# Mutating a nanobody against an anti-sigma factor antagonist

The target is a bacterial anti-sigma factor antagonist.

Target sequence: MEFKLEERSQGDVVVLDVRGNLDVQSAPTLKVRLDSLVNFGHQKIVLNLSDVGFIDSTGVGSLIYAQKIINPIKGGLRIIGITPRNLNVFSVMNLTDVFSIMKTEEAAVGSFHRDDSTVH

Starting nanobody, numbered sequentially: QVQLQESGGGLVQAGGSLRLSCAVSGSVSNIYLTDWYRQAPGKQRELVASLDNFGVTIYADSVKGRFTITRDNAKNTVYLQMNSLKPEDTAVYYCHAVSATGSLFDPPYHYWGQGTQVTVSS

The two are predicted to dock like this:
Amino acid sequence: MEFKLEERSQGDVVVLDVRGNLDVQSAPTLKVRLDSLVNFGHQKIVLNLSDVGFIDSTGVGSLIYAQKIINPIKGGLRIIGITPRNLNVFSVMNLTDVFSIMKTEEAAVGSFHRDDSTVH
Amino acid sequence: QVQLQESGGGLVQAGGSLRLSCAVSGSVSNIYLTDWYRQAPGKQRELVASLDNFGVTIYADSVKGRFTITRDNAKNTVYLQMNSLKPEDTAVYYCHAVSATGSLFDPPYHYWGQGTQVTVSS
Repeated sequence: MEFKLEERSQGDVVVLDVRGNLDVQSAPTLKVRLDSLVNFGHQKIVLNLSDVGFIDSTGVGSLIYAQKIINPIKGGLRIIGITPRNLNVFSVMNLTDVFSIMKTEEAAVGSFHRDDSTVH
Repeated sequence: QVQLQESGGGLVQAGGSLRLSCAVSGSVSNIYLTDWYRQAPGKQRELVASLDNFGVTIYADSVKGRFTITRDNAKNTVYLQMNSLKPEDTAVYYCHAVSATGSLFDPPYHYWGQGTQVTVSS
């Protein structure tokens, strides 16, 4: 199982394409990548999890860390492409309301341009 | 602690090539990301190239196809091969490394080199 993070830009939004598993081996790499993005001023981040096969509690921890370091007034973290299996992991952990899970990349990117009306 | 030392900068004519080196010393086992940034006079520091511990690379659009980041694990050294250099590439180039401990909630540590000047003349 090959872990990869690929970065794309959609205007001022960074899209990270995650492939492989989010577990004890890969979570530190995701954490430091997200920390670097925020440290250099990126506030609008979309995580594409459509190619993620398995997420464990360490992987979820890296997402919680990322959620905490982003200023929600200036942007946020959006999750797209989560599989039903991985969404169930979030549900069991009572985390579906913690993350902004969106149906499509277009919806996630668009939410940063009108998020004062959708944040309720 | 981690120390980063850049070398290989200098003056080069447009169309030429340079290879920057970043020697990494200290507690290197916890480094998950090694990057090159650059800062031109009057501009903000920008990412040029990034290499993670899975070998995945990211490049700024302005350097794609011209610059290559690589790592020699035996020497603990990261390289930036810069080909087809343009006057717009003139900047101080900084090596950057990010480490993480085993704790999920501790912020990663960011380390910077002193920088090496690259000047591309027309």

All structures and binding effects here are computed predictions, presumably sensible estimates, and none has been measured.

## Val56→Ser/Leu104→Phe/His110→Tyr

The binder's Val56 touches target Lys4, its Leu104 meets target Lys31, Thr58 and Gly61, and its His110 reaches target Asp35, Ser36 and Asn39. What happens when all three change?

Prediction: Predicted affinity increases greatly, and this variant becomes the incumbent. In CDR2, Ser56 hydrogen-bonds to the backbone of target Leu5. In CDR3, Phe104 extends to target Ala27, Pro28 and Ser62, while Tyr110 keeps a hydrogen bond to target Asp35. This comparison cannot apportion the credit.

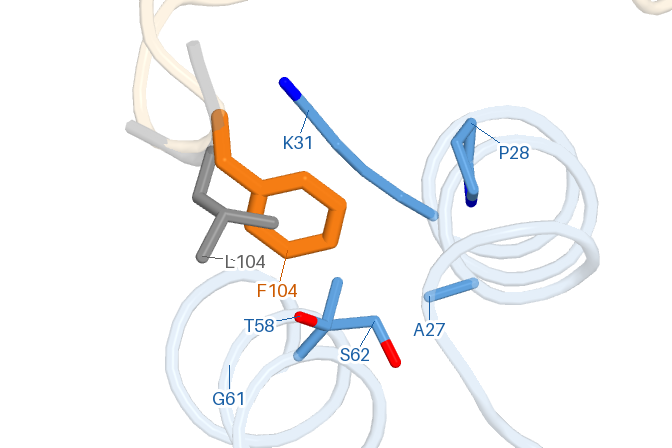
Leu104→Phe, with the old side chain gray, the new one orange, and target Ala27, Pro28, Lys31, Thr58, Gly61 and Ser62 blue. The close-ups each come from a single predicted structure, whose polar contacts are dashed; the text goes by what most predictions agree on, which may be fewer bonds.

## Phe105→Leu

Phe105 in CDR3 rests on target Gly61 and Ile64. Does its ring matter?

Prediction: Modelled affinity is essentially unchanged, and the incumbent stays. Leucine only grazes target Lys31, Ile64, Tyr65 and Lys68, so close packing here seems dispensable.

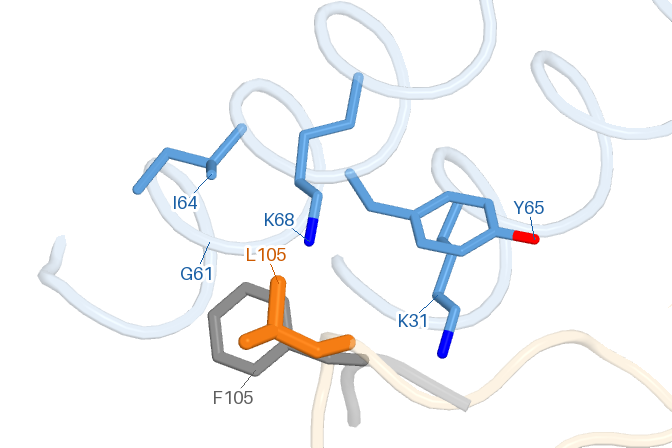
Phe105→Leu beside target Lys31, Gly61, Ile64, Tyr65 and Lys68.

## Ser50→Gln/Phe104→Val

Ser50 in CDR2 hydrogen-bonds to target Arg33, while the binder's Phe104 lies against two target helices. What if the first grows and the second shrinks?

Prediction: The variant badly underperforms in silico. Gln50 bonds to target Arg33 and Ser36, but Val104 keeps only target Gly61 and a backbone hydrogen bond with target Lys31. Crowding at 50 or lost packing at 104 could be responsible.

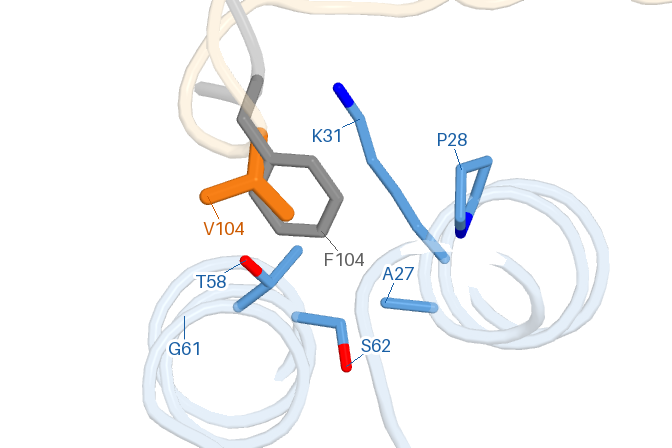
Phe104→Val among target Ala27, Pro28, Lys31, Thr58, Gly61 and Ser62.

## Thr101→Ile/Tyr109→Ala

Neither of these CDR3 residues touches the target consistently. How does changing them affect the design?

Prediction: The pair is predicted to boost binding and is carried forward. Neither new residue makes a lasting contact, and the binder's Phe105 loses target Ile64, so the contacts leave the gain unexplained.

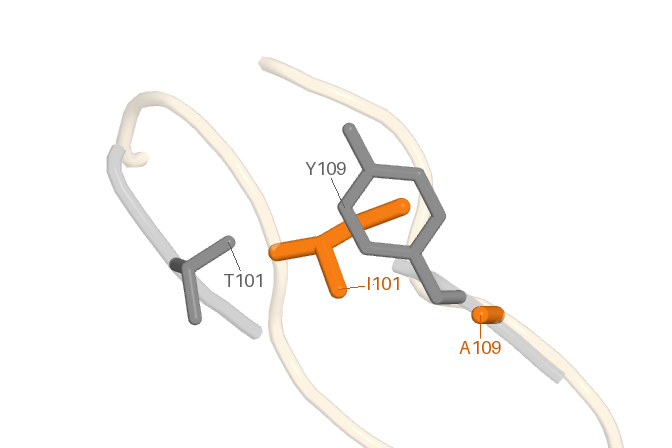
Thr101→Ile/Tyr109→Ala, with no target residue near enough to draw.

## Ser56→Thr

Ser56 in CDR2 sits against target Leu5 and bonds to its backbone. What does an extra methyl group do?

Prediction: Predicted affinity decreases, so serine stays. Thr56 loses the hydrogen bond and merely brushes target Lys4 and Leu5. Its branch may keep the hydroxyl from approaching that strand.

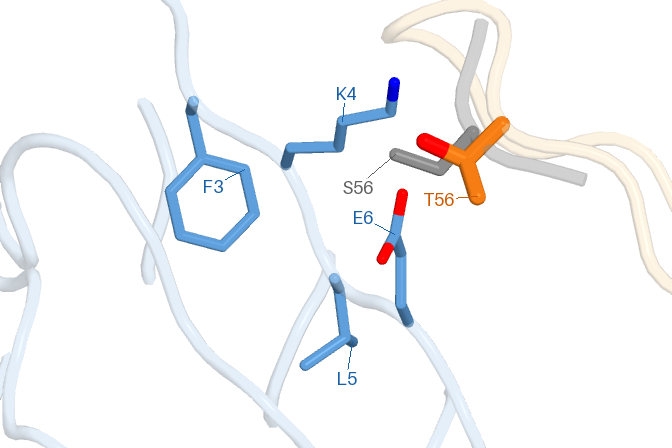
Ser56→Thr alongside target Phe3, Lys4, Leu5 and Glu6.

## Tyr32→Met/Leu33→Glu/Pro108→Ile

In CDR1, Tyr32 covers target Pro28, Thr29 and Val32, and Leu33 meets target Val32 and Arg33. In CDR3, Pro108 touches target Val32 and Asp35. What follows from replacing all three?

Prediction: These mutations are predicted to diminish binding severely, and no reliable pose emerges. A charge beside hydrophobic target Val32, or the loss of proline's rigidity, may be to blame.

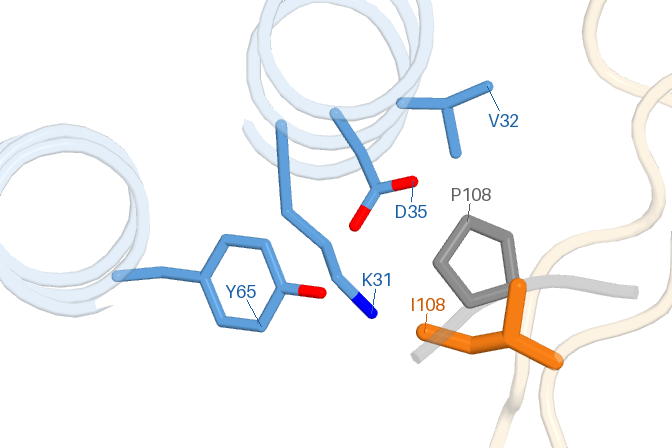
Pro108→Ile, overlaid on the incumbent's pose, near target Lys31, Val32, Asp35 and Tyr65.

## Tyr32→Lys

Suppose only the binder's Tyr32 changes, withdrawing its ring from target Pro28, Thr29 and Val32. How does lysine fare?

Prediction: It outperforms tyrosine in silico, giving a new incumbent. Lys32 still lies against target Thr29 and Val32, probably through its hydrocarbon stem. No new salt bridge appears, and the contacts offer no clear reason for the gain.

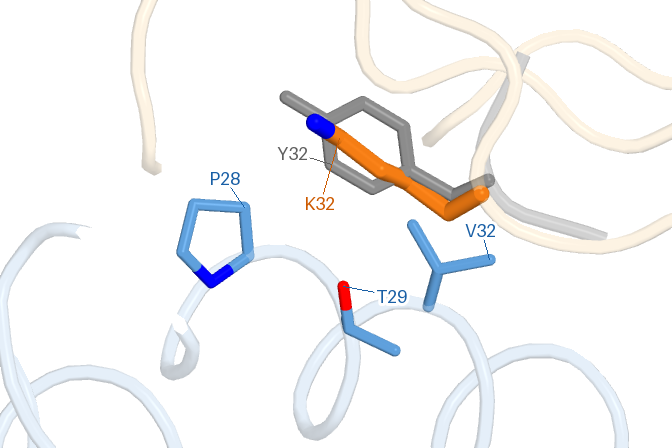
Tyr32→Lys next to target Pro28, Thr29 and Val32.

## Tyr110→Phe

Tyr110 in CDR3 now hydrogen-bonds to target Asp35 and the backbone of target Asp35 and Ser36, while packing against the target's Ser36, Asn39 and Phe40. How much does its hydroxyl count?

Prediction: Computed affinity decreases sharply. Phe110 retains only target Asn39, and the binder's Phe105 and Pro108 also lose contacts. The hydroxyl appears to anchor the loop.

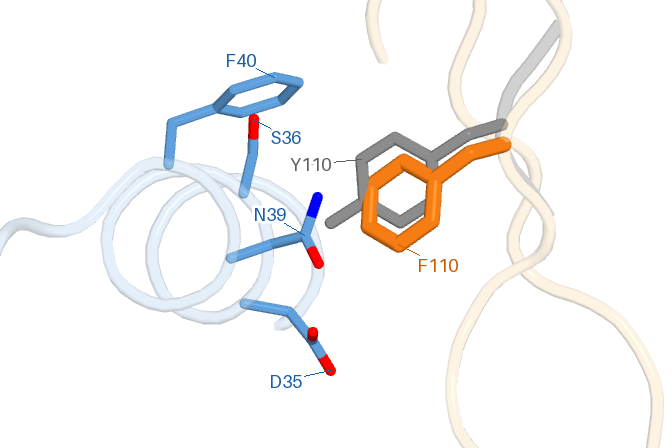
Tyr110→Phe facing target Asp35, Ser36, Asn39 and Phe40.

## Pro108→Asp/Tyr110→Leu

The binder's Pro108 and Tyr110 line the target helix from Val32 to Phe40. What about an acid and an aliphatic side chain instead?

Prediction: This variant underperforms by a wide margin in silico and cannot be placed with confidence. Leucine lacks the hydroxyl, and Asp108 might repel target Asp35.

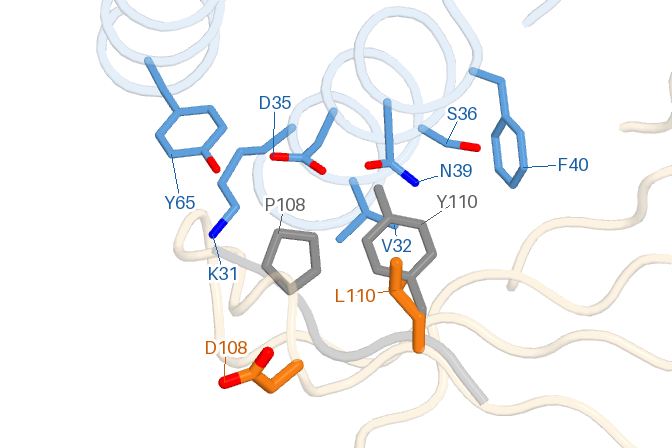
Pro108→Asp/Tyr110→Leu, overlaid on the incumbent's pose, near target Val32, Asp35, Ser36, Asn39 and Phe40.

## Ser50→Leu

The binder's Ser50 offers a hydroxyl to target Arg33. Can hydrophobic packing take its place?

Prediction: Leucine is predicted to diminish binding greatly. It presses on target Arg33 without the hydrogen bond. The binder's Asp52 gains a salt bridge to that arginine, but its Ser56, Phe104 and Phe105 lose contacts, suggesting that bulk here unsettles the wider fit.

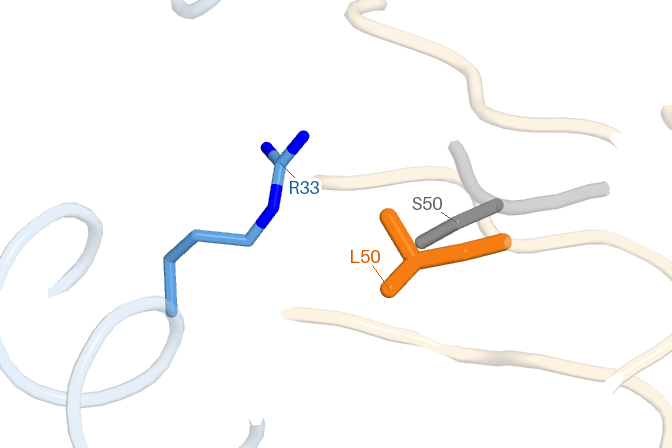
Ser50→Leu beside target Arg33.

## Tyr110→His

The binder's Tyr110 engages target Asp35, Ser36, Asn39 and Phe40. What if the original histidine returns?

Prediction: Expected affinity decreases. His110 bonds to target Asp35 but gives up the backbone bonds and the packing. Keeping a polar link may explain why it costs less than phenylalanine.

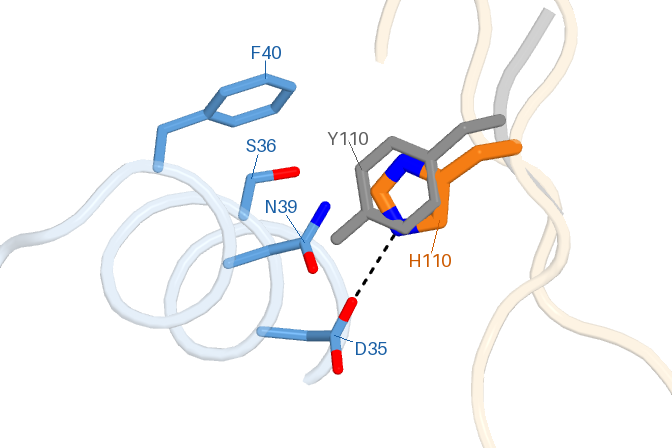
Tyr110→His with target Asp35, Ser36, Asn39 and Phe40.

## Asp52→Glu

Asp52 in CDR2 leans on target Thr29. Does one more methylene, with the same charge, make a difference?

Prediction: Predicted affinity decreases steeply, leaving no trustworthy pose. The site may have room only for the shorter acid, though there are no new contacts to confirm this.

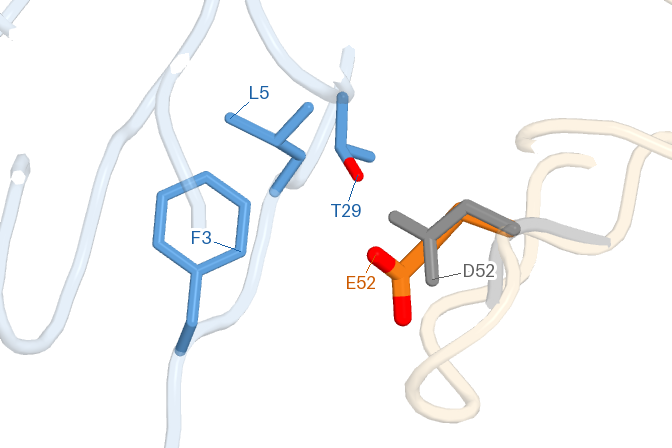
Asp52→Glu, overlaid on the incumbent's pose, near target Phe3, Leu5 and Thr29.

## Leu33→Asn

Leu33 in CDR1 nestles against target Val32 and Arg33. How does a polar residue of similar size compare?

Prediction: Asparagine underperforms heavily in silico. It hardly reaches either residue, and packing is also lost in CDR2 and CDR3. The valine and the arginine's stem probably need a nonpolar partner.

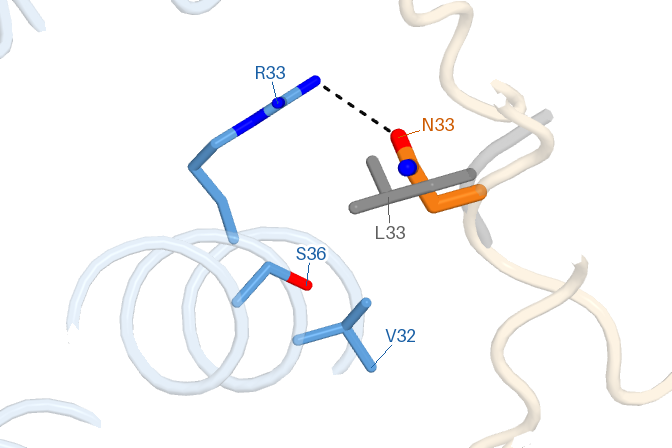
Leu33→Asn opposite target Val32, Arg33 and Ser36.

## Ala100→Leu

Ala100 in CDR3 just skims target Val32. What does a larger side chain bring?

Prediction: Computed affinity holds about level, and alanine is retained. Leu100 packs against target Pro28 and Val32, but this added contact apparently contributes little.

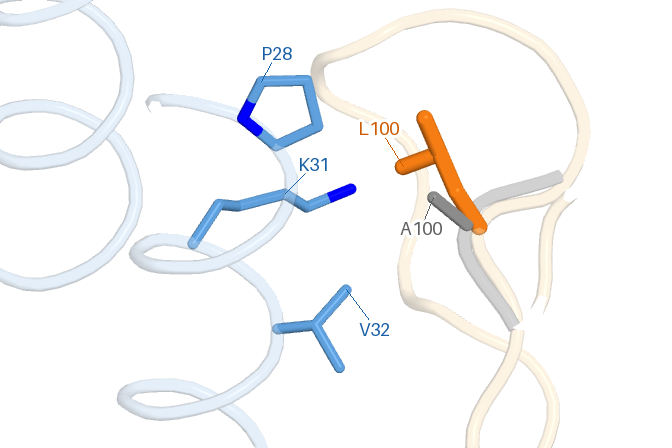
Ala100→Leu near target Pro28, Lys31 and Val32.

## Leu33→Pro/Asn53→Thr

The binder's Leu33 contacts target Val32 and Arg33, and Asn53 in CDR2 hydrogen-bonds to target Thr29. What comes of changing both?

Prediction: Together they are predicted to diminish binding drastically, with no dependable pose. Proline may distort CDR1, or threonine may miss the hydrogen bond; the effects cannot be separated.

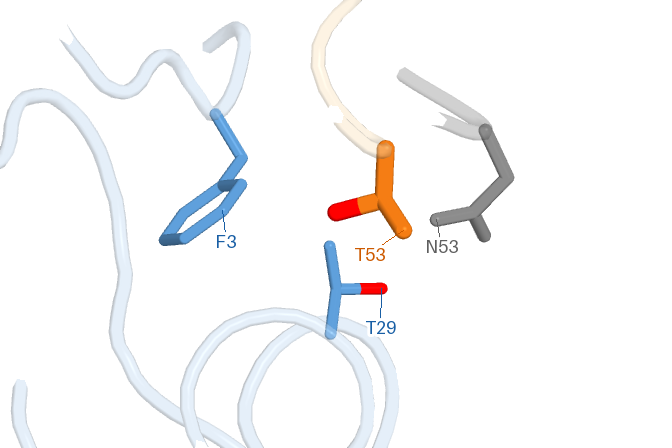
Asn53→Thr, overlaid on the incumbent's pose, near target Phe3 and Thr29.

## Phe104→Leu

Phe104 in CDR3 spans target Ala27, Pro28, Lys31, Thr58, Gly61 and Ser62. What happens when it reverts to leucine?

Prediction: The two perform about equally in silico, and phenylalanine stays. Leu104 keeps all but target Ala27 and Pro28. The first variant's gain therefore probably owes more to positions 56 and 110.

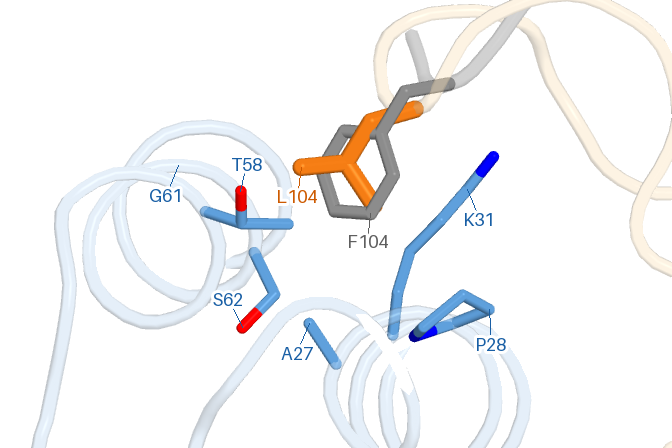
Phe104→Leu among target Ala27, Pro28, Lys31, Thr58, Gly61 and Ser62.

## Leu33→Ile/Ser50→Thr

The binder's Leu33 touches target Val32 and Arg33, and its Ser50 bonds to that same arginine. How do their β-branched relatives fare?

Prediction: Modelled affinity decreases. Both new residues preserve those contacts, and Thr50 adds packing on target Arg33, but the binder's Ile58 loses touch with it. Branching at either position may nudge the arginine aside.

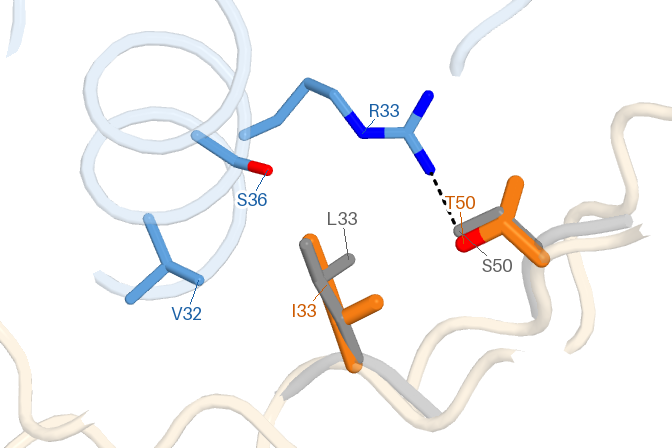
Leu33→Ile/Ser50→Thr beside target Val32, Arg33 and Ser36.

## What does this target want from a binder?

The best design carries Tyr32→Lys/Val56→Ser/Thr101→Ile/Leu104→Phe/Tyr109→Ala/His110→Tyr. It far outperforms the starting nanobody in silico, with a confidently predicted interface.

Final sequence: QVQLQESGGGLVQAGGSLRLSCAVSGSVSNIKLTDWYRQAPGKQRELVASLDNFGSTIYADSVKGRFTITRDNAKNTVYLQMNSLKPEDTAVYYCHAVSAIGSFFDPPAYYWGQGTQVTVSS

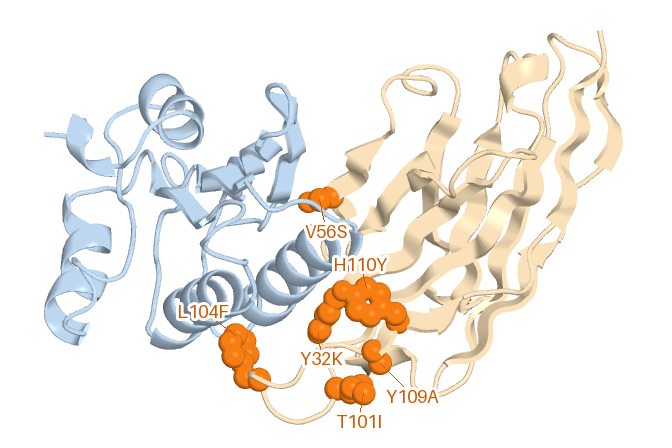
The final complex, with the target pale blue, the binder pale orange and the mutated side chains as orange spheres.

The predictions favor a binder that follows the target helix from Ser26 to Phe40. They prefer tyrosine at binder position 110, combining hydrogen bonds around target Asp35 with ring packing, and leucine at 33, against target Val32 and Arg33. In CDR2 they favor small polar residues: Ser50 for target Arg33, Asp52 by target Thr29, and Ser56 for the backbone of target Leu5.

Binder positions 104 and 105 accept phenylalanine or leucine. Lys32 and the Ile101/Ala109 pair also help the binder in silico, for reasons the contacts do not reveal.

The predictions argue against enlarging binder residues 50, 52 or 56, making 33 polar, or removing the hydroxyl at 110. At these sites, even a conservative mutation can cost predicted affinity.